Substitutions in a minibinder against a DUF3253 domain-containing protein

The target is a DUF3253 domain-containing protein from an Anaerolineales bacterium.

Target sequence: MSSKKYTKKISDEEVRETILQMCSAAGTDSSVKPEDIAIEIYPEEWQSVLKRVRLFAKQLALTNEIEILRKGQPVDPNDFKGLIRLRVTEAFLNGDNERANLSIA

Starting binder sequence: SEETRRALREIERFAEGLSIEEVEAMLIITKSQIDFYKRLPREERSPEHRATLNFLLAVYFVFLRVLRRKRRRREAAQQ

Every structure and binding outcome here is a prediction from a modelled interface, not a measurement.

1. Does changing the binder's Ala58 to Ser weaken or strengthen predicted binding? It weakens it, and the starting design remains the template. Ala58, in helix 3, rests against the target's Gln21 and Ala25, whereas the serine variant cannot be placed reliably. A hydroxyl may be costly to bury where a methyl group fits.

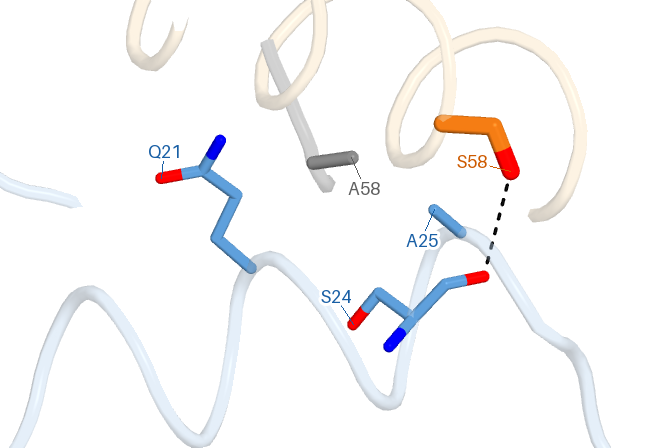
Ala58 to Ser, with the old side chain in gray, the new one in orange and the target's Gln21, Ser24 and Ala25 in blue. Here and below, any dashes link polar atoms that lie close in one sampled model; the description keeps to bonds found in a majority of the models.

2. What's the verdict on Arg9 to His with Leu64 to His? Unfavourable, with weaker predicted binding. In the template, Arg9 of helix 1 grazes target Glu40, and Leu64 of helix 3 lies against target Glu17. The variant has no dependable binding geometry, so contacts cannot show which substitution is responsible.

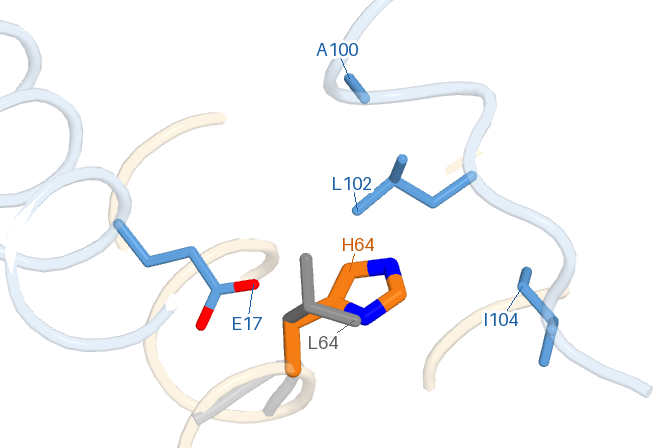
Leu64 to His, overlaid on the template's pose, with target Glu17, Ala100, Leu102 and Ile104.

3. Does Arg68 to His help or hurt? It helps predicted binding greatly, and His68 enters the template. This helix 3 position keeps its packing against target Glu13 and trades a salt bridge with target Glu17 for a hydrogen bond. Nearby, binder Arg72 gains a salt bridge to target Glu13 and packing against Ser11, while binder Arg65 settles against target Thr18. The shorter side chain may let its neighbours engage this acidic patch more closely.

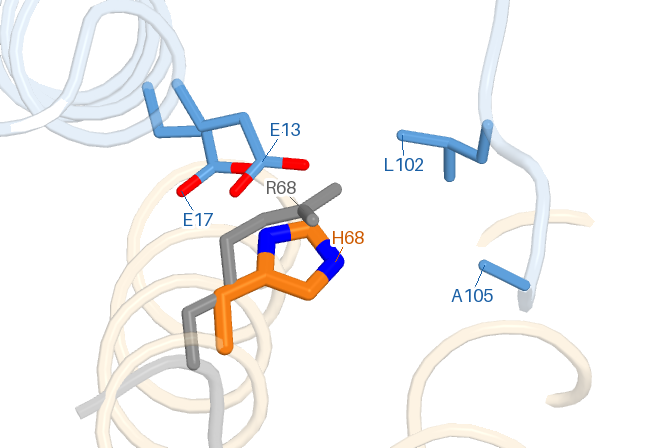
Arg68 to His, with target Glu13, Glu17, Leu102 and Ala105.

4. Does the binder bind better with Leu53 to Ala? No, the prediction is about the same, and the template stands. Leu53, in helix 3, only brushes target Leu93, and alanine makes no lasting contact. Binder Leu57 picks up packing against target Ser24 and Phe92. The leucine at 53 apparently contributes little.

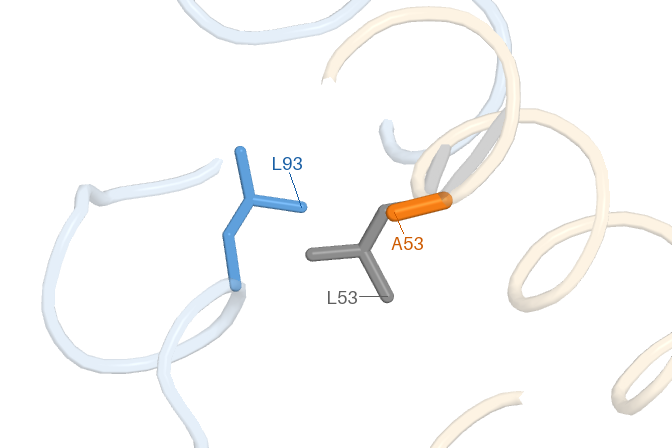
Leu53 to Ala, beside target Leu93.

5. Does Leu64 to Phe weaken or strengthen binding? It weakens it sharply in the model, so Leu64 stays. Leucine lies against target Glu17, but phenylalanine meets target Ser24 and Leu93, with the binder sitting differently. The rigid ring may not fit the original site, which would also be consistent with the histidine variant in step 2.

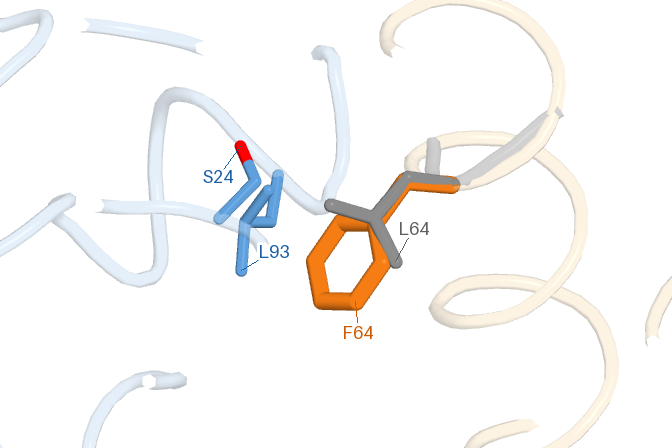
Leu64 to Phe, with the old binder overlaid on the new pose, beside target Ser24 and Leu93.

6. What's the verdict on Leu53 to Trp? Neutral: predicted binding is essentially unchanged, and the substitution is not kept. Tryptophan turns a marginal contact with target Leu93 into packing and a backbone hydrogen bond. Other contacts appear, including binder Asn54 against target Ala25, but binder Arg45 and Arg50 lose their hydrogen bonds to target Asn94 and Thr28, respectively. Gains and losses plausibly cancel.

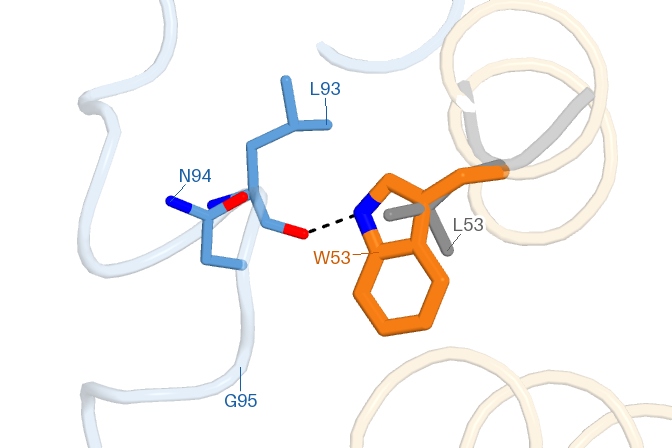
Leu53 to Trp, with target Leu93, Asn94 and Gly95.

7. Does Glu12 to Leu with Tyr60 to Phe help or hurt? It hurts predicted binding badly, and the pair is dropped. Leu12, in helix 1, removes a negative charge near target Glu40 and only skims target Glu98. In helix 3, Tyr60 lightly touches target Leu102 and Ile104, whereas Phe60 lies against target Gln21 in a different binding arrangement. Neither substitution can be singled out as the cause.

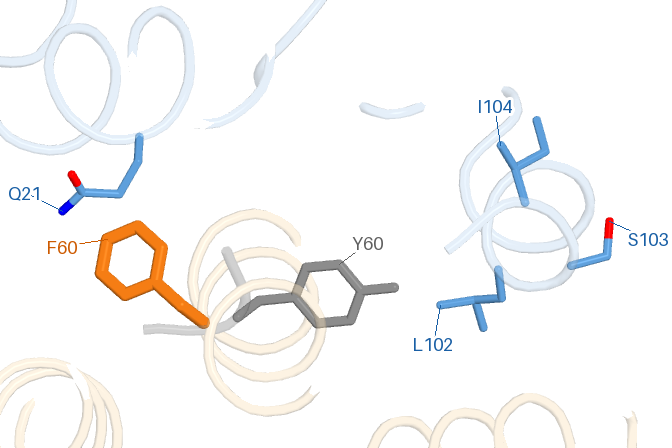
Tyr60 to Phe, with target Gln21, Leu102, Ser103 and Ile104.

8. Does the binder bind better with Arg45 to Asn? No, it is predicted to bind far worse, so Arg45 stays. This loop arginine donates a hydrogen bond to target Asn94, and the variant finds no convincing placement. Asparagine can also form hydrogen bonds, so the missing feature may be arginine's reach or charge.

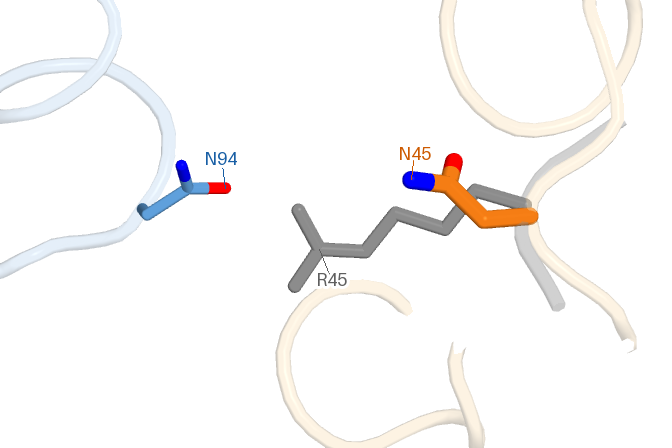
Arg45 to Asn, overlaid on the template's pose, beside target Asn94.

9. Does Arg42 to Asn with Leu53 to Phe weaken or strengthen binding? It greatly weakens computed binding, and neither is kept. The template's loop residue Arg42 leans on target Asn94 and its Leu53 grazes target Leu93, while the variant's placement is uncertain. Because position 53 tolerates both alanine and tryptophan, suspicion falls on losing Arg42, though that change is not isolated.

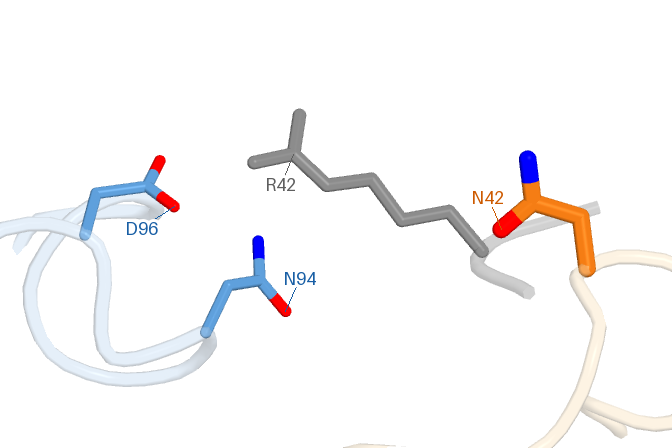
Arg42 to Asn, overlaid on the template's pose, with target Asn94 and Asp96.

10. What's the verdict on Lys31 to Glu with Arg50 to Gln? Very unfavourable, with much weaker predicted binding, so the template holds. Lys31, in helix 2, has no persistent target contact, while Arg50, in helix 3, forms a hydrogen bond with target Thr28 and a salt bridge with target Glu90. No reliable complex emerges for the variant. The pair makes the binder more negative, which may suit this glutamate-rich site poorly.

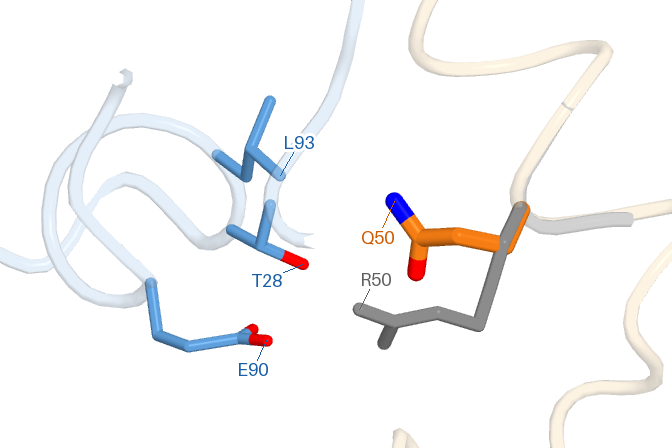
Arg50 to Gln, overlaid on the template's pose, with target Thr28, Glu90 and Leu93.

11. Does Lys31 to Ile with Ala58 to Leu help or hurt? It hurts severely in the prediction, and both are discarded. Lys31 has no regular partner to lose, but Ala58 sits against target Gln21 and Ala25, and the variant cannot be positioned with confidence. Together with the serine result, this suggests that position 58 needs to be small and nonpolar, although Ile31 may share the blame.

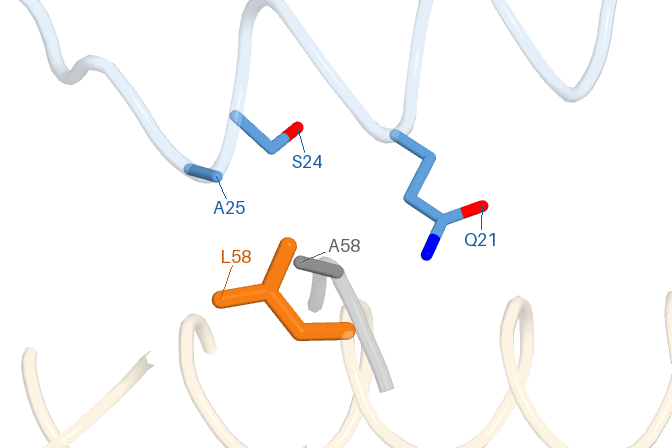
Ala58 to Leu, with target Gln21, Ser24 and Ala25.

12. Does the binder bind better with Ile28 to Arg and Tyr60 to Ala? No, modelled binding is far worse, and the template is unchanged. Ile28, in helix 2, skims target Ile104, and Tyr60 skims both that residue and target Leu102. The variant has no trustworthy pose. Adding a charge and removing a ring could each deprive these nonpolar target residues of a suitable surface.

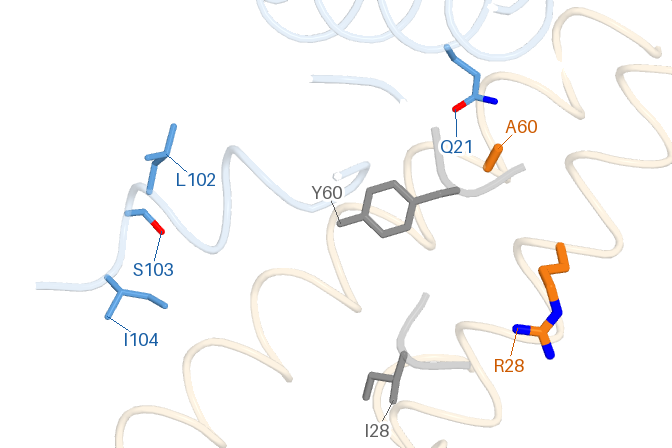
Tyr60 to Ala and Ile28 to Arg, with target Gln21, Leu102, Ser103 and Ile104.

13. Does Ile28 to Val with Arg42 to His weaken or strengthen binding? It weakens predicted binding by a wide margin, and neither carries forward. Ile28 has only a glancing contact with target Ile104, and Arg42 rests on target Asn94; the variant's contacts are unresolved. Valine is a conservative change, so this second setback involving Arg42 hints that the arginine matters, without proving it.

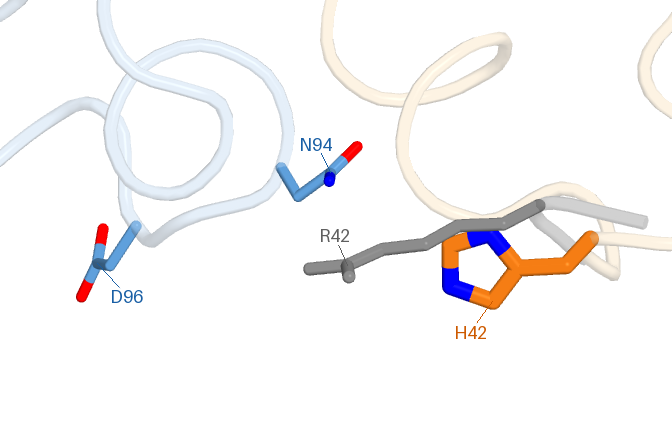
Arg42 to His, with target Asn94 and Asp96.

14. What's the verdict on Arg50 to Gln alone? Favourable: predicted binding improves, and Gln50 joins the template. It gives up arginine's bonds to target Thr28 and Glu90 and merely brushes target Leu93. Binder Lys31 gains a salt bridge with target Glu98, although binder Asp35 also approaches that negative charge, and binder Lys38 and Leu57 lose some packing. These contacts do not clearly explain the gain. The result does implicate Lys31 to Glu in the setback of step 10.

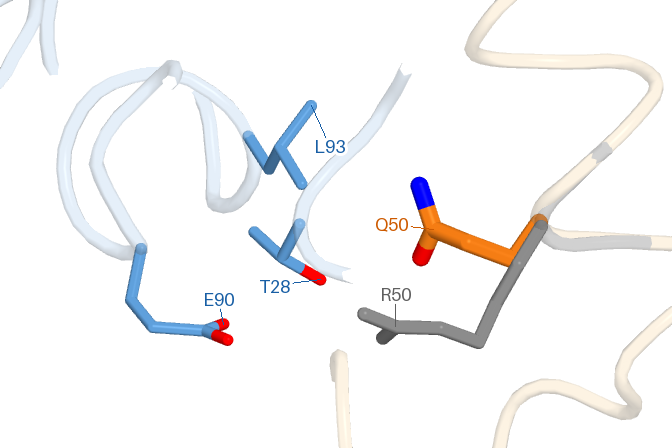
Arg50 to Gln, with target Thr28, Glu90 and Leu93.

15. Does Arg72 to Lys help or hurt? It hurts computed binding greatly, so Arg72 remains. Late in helix 3, this arginine packs against and hydrogen-bonds to target Ser11 and forms salt bridges with target Glu13 and Glu14. The lysine variant yields no credible placement. Positive charge alone seems insufficient, perhaps because arginine's broad guanidinium group can engage several partners at once.

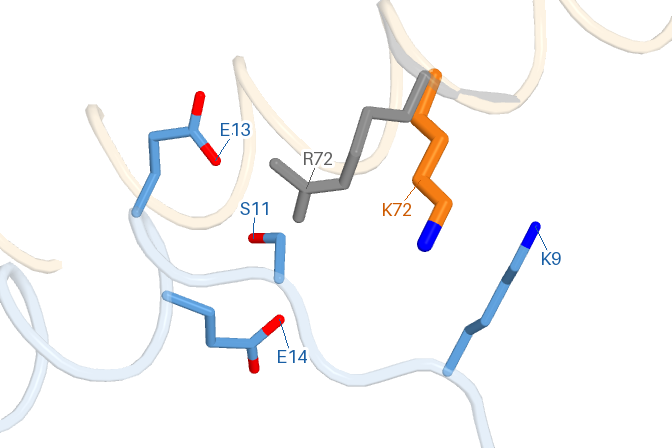
Arg72 to Lys, overlaid on the template's pose, with target Lys9, Ser11, Glu13 and Glu14.

16. Does the binder bind better with Leu67 to Tyr? No, expected binding is about the same, and Leu67 is retained. This helix 3 leucine hardly reaches target Ile104, and tyrosine finds no stable partner. Binder Arg71 gains a salt bridge with target Glu13, while binder Lys31 loses its bridge with target Glu98. Position 67 appears to be peripheral.

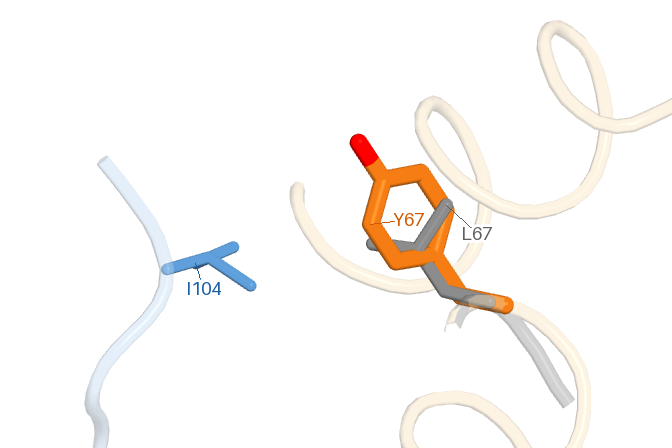
Leu67 to Tyr, beside target Ile104.

17. Does Gln50 to Arg with Phe61 to Leu weaken or strengthen binding? Neither; the prediction is steady, and the template stays. In helix 3, Leu61 keeps phenylalanine's contacts with target Leu20 and Phe92 but loses Gln21. The restored Arg50 grazes target Tyr6 and Thr7 instead of Leu93, as the binder adopts another pose. Leucine may supply enough nonpolar surface, but the shift and the paired substitution obscure its own effect.

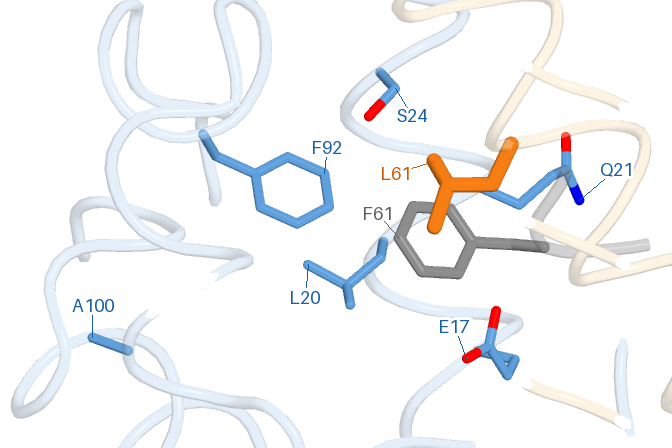
Phe61 to Leu, with target Glu17, Leu20, Gln21, Ser24, Phe92 and Ala100.

18. What's the verdict on Leu57 to His with Tyr60 to Phe? Favourable, with stronger predicted binding, and both helix 3 substitutions enter the template. Where Leu57 lies against target Phe92, His57 hydrogen-bonds to the backbone of target Leu93 and packs against Leu93 and Leu102. Phe60 replaces tyrosine's faint contact with target Ile104 with packing against both Leu102 and Ile104. Binder Gln50 and Lys38 gain contacts with target Asn94, while salt bridges to target Glu98 and Glu14 are lost. The rings may together hold this nonpolar patch better, but neither earns sole credit, particularly as Phe60 is also part of the setback in step 7.

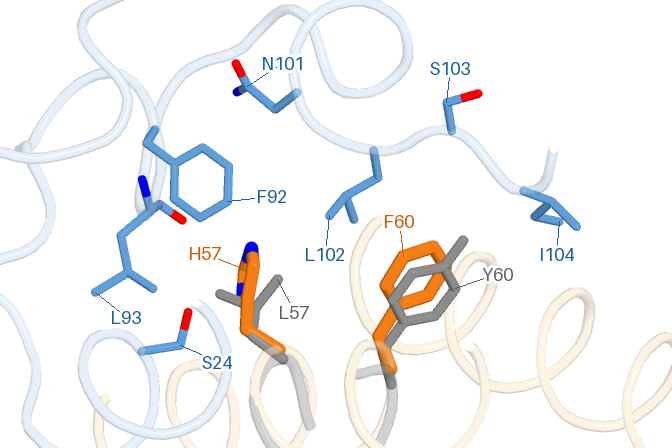
Leu57 to His and Tyr60 to Phe, with target residues including Phe92, Leu93, Leu102 and Ile104.

19. Does Lys38 to Gln help or hurt? Neither, by prediction, so Lys38 is kept. Both side chains reach from helix 2 to lie against target Asn94, and the backbone hydrogen bond moves from target Gly95 to Leu93. Among other adjustments, binder Arg72 regains its salt bridge with target Glu14, while binder Gln50 loses its hydrogen bond to target Asn94. A long polar side chain seems sufficient here, charged or not.

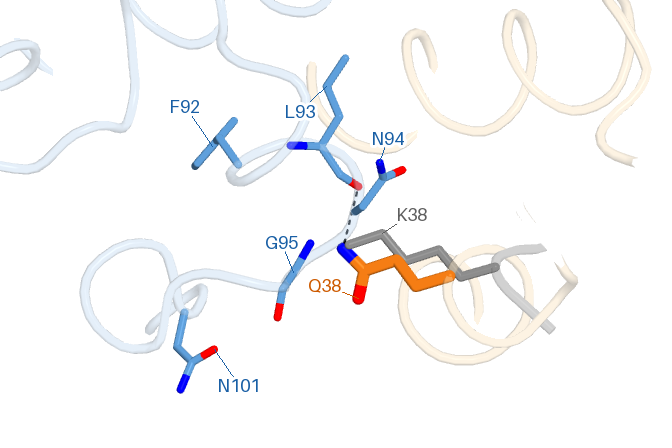
Lys38 to Gln, with target Phe92, Leu93, Asn94, Gly95 and Asn101.

The best design overall is the template from step 18, which carries Arg50 to Gln, Leu57 to His, Tyr60 to Phe and Arg68 to His. It is predicted to bind far better than the starting design, and its interface is modelled with confidence.

Final binder sequence: SEETRRALREIERFAEGLSIEEVEAMLIITKSQIDFYKRLPREERSPEHQATLNFLHAVFFVFLRVLHRKRRRREAAQQ

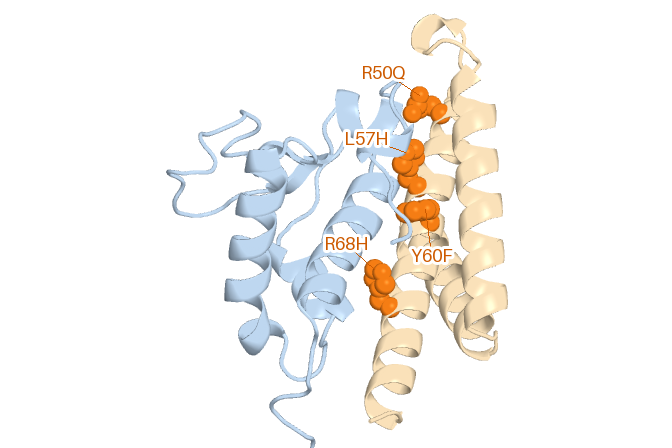
The whole final complex, with the target in pale blue, the binder in pale orange and the side chains that differ from the start as orange spheres.

The predictions favour a binder whose helix 3 carries most of the interface. At its centre they favour a small Ala58 against target Gln21 and Ala25, a nonpolar residue such as Phe61 against target Leu20 and Phe92, and an aliphatic Leu64 beside target Glu17 and Ile104. Binder His57 and Phe60, as a pair, cover target Leu93, Leu102 and Ile104 and add a backbone hydrogen bond.

Along the target's Glu13, Glu14 and Glu17, the favoured arrangement is a compact His68 among binder Arg65, Arg69 and Arg72. Around target Asn94, it is long polar side chains: the binder's loop residues Arg45 and probably Arg42, glutamine at 50, and lysine or glutamine at 38.

The predictions argue against serine at binder position 58, phenylalanine at 64, asparagine at 45 and lysine at 72, and, from paired substitutions, against glutamate at 31 and possibly bulk at 58. The changes tried at 53 and 67 offer no predicted gain.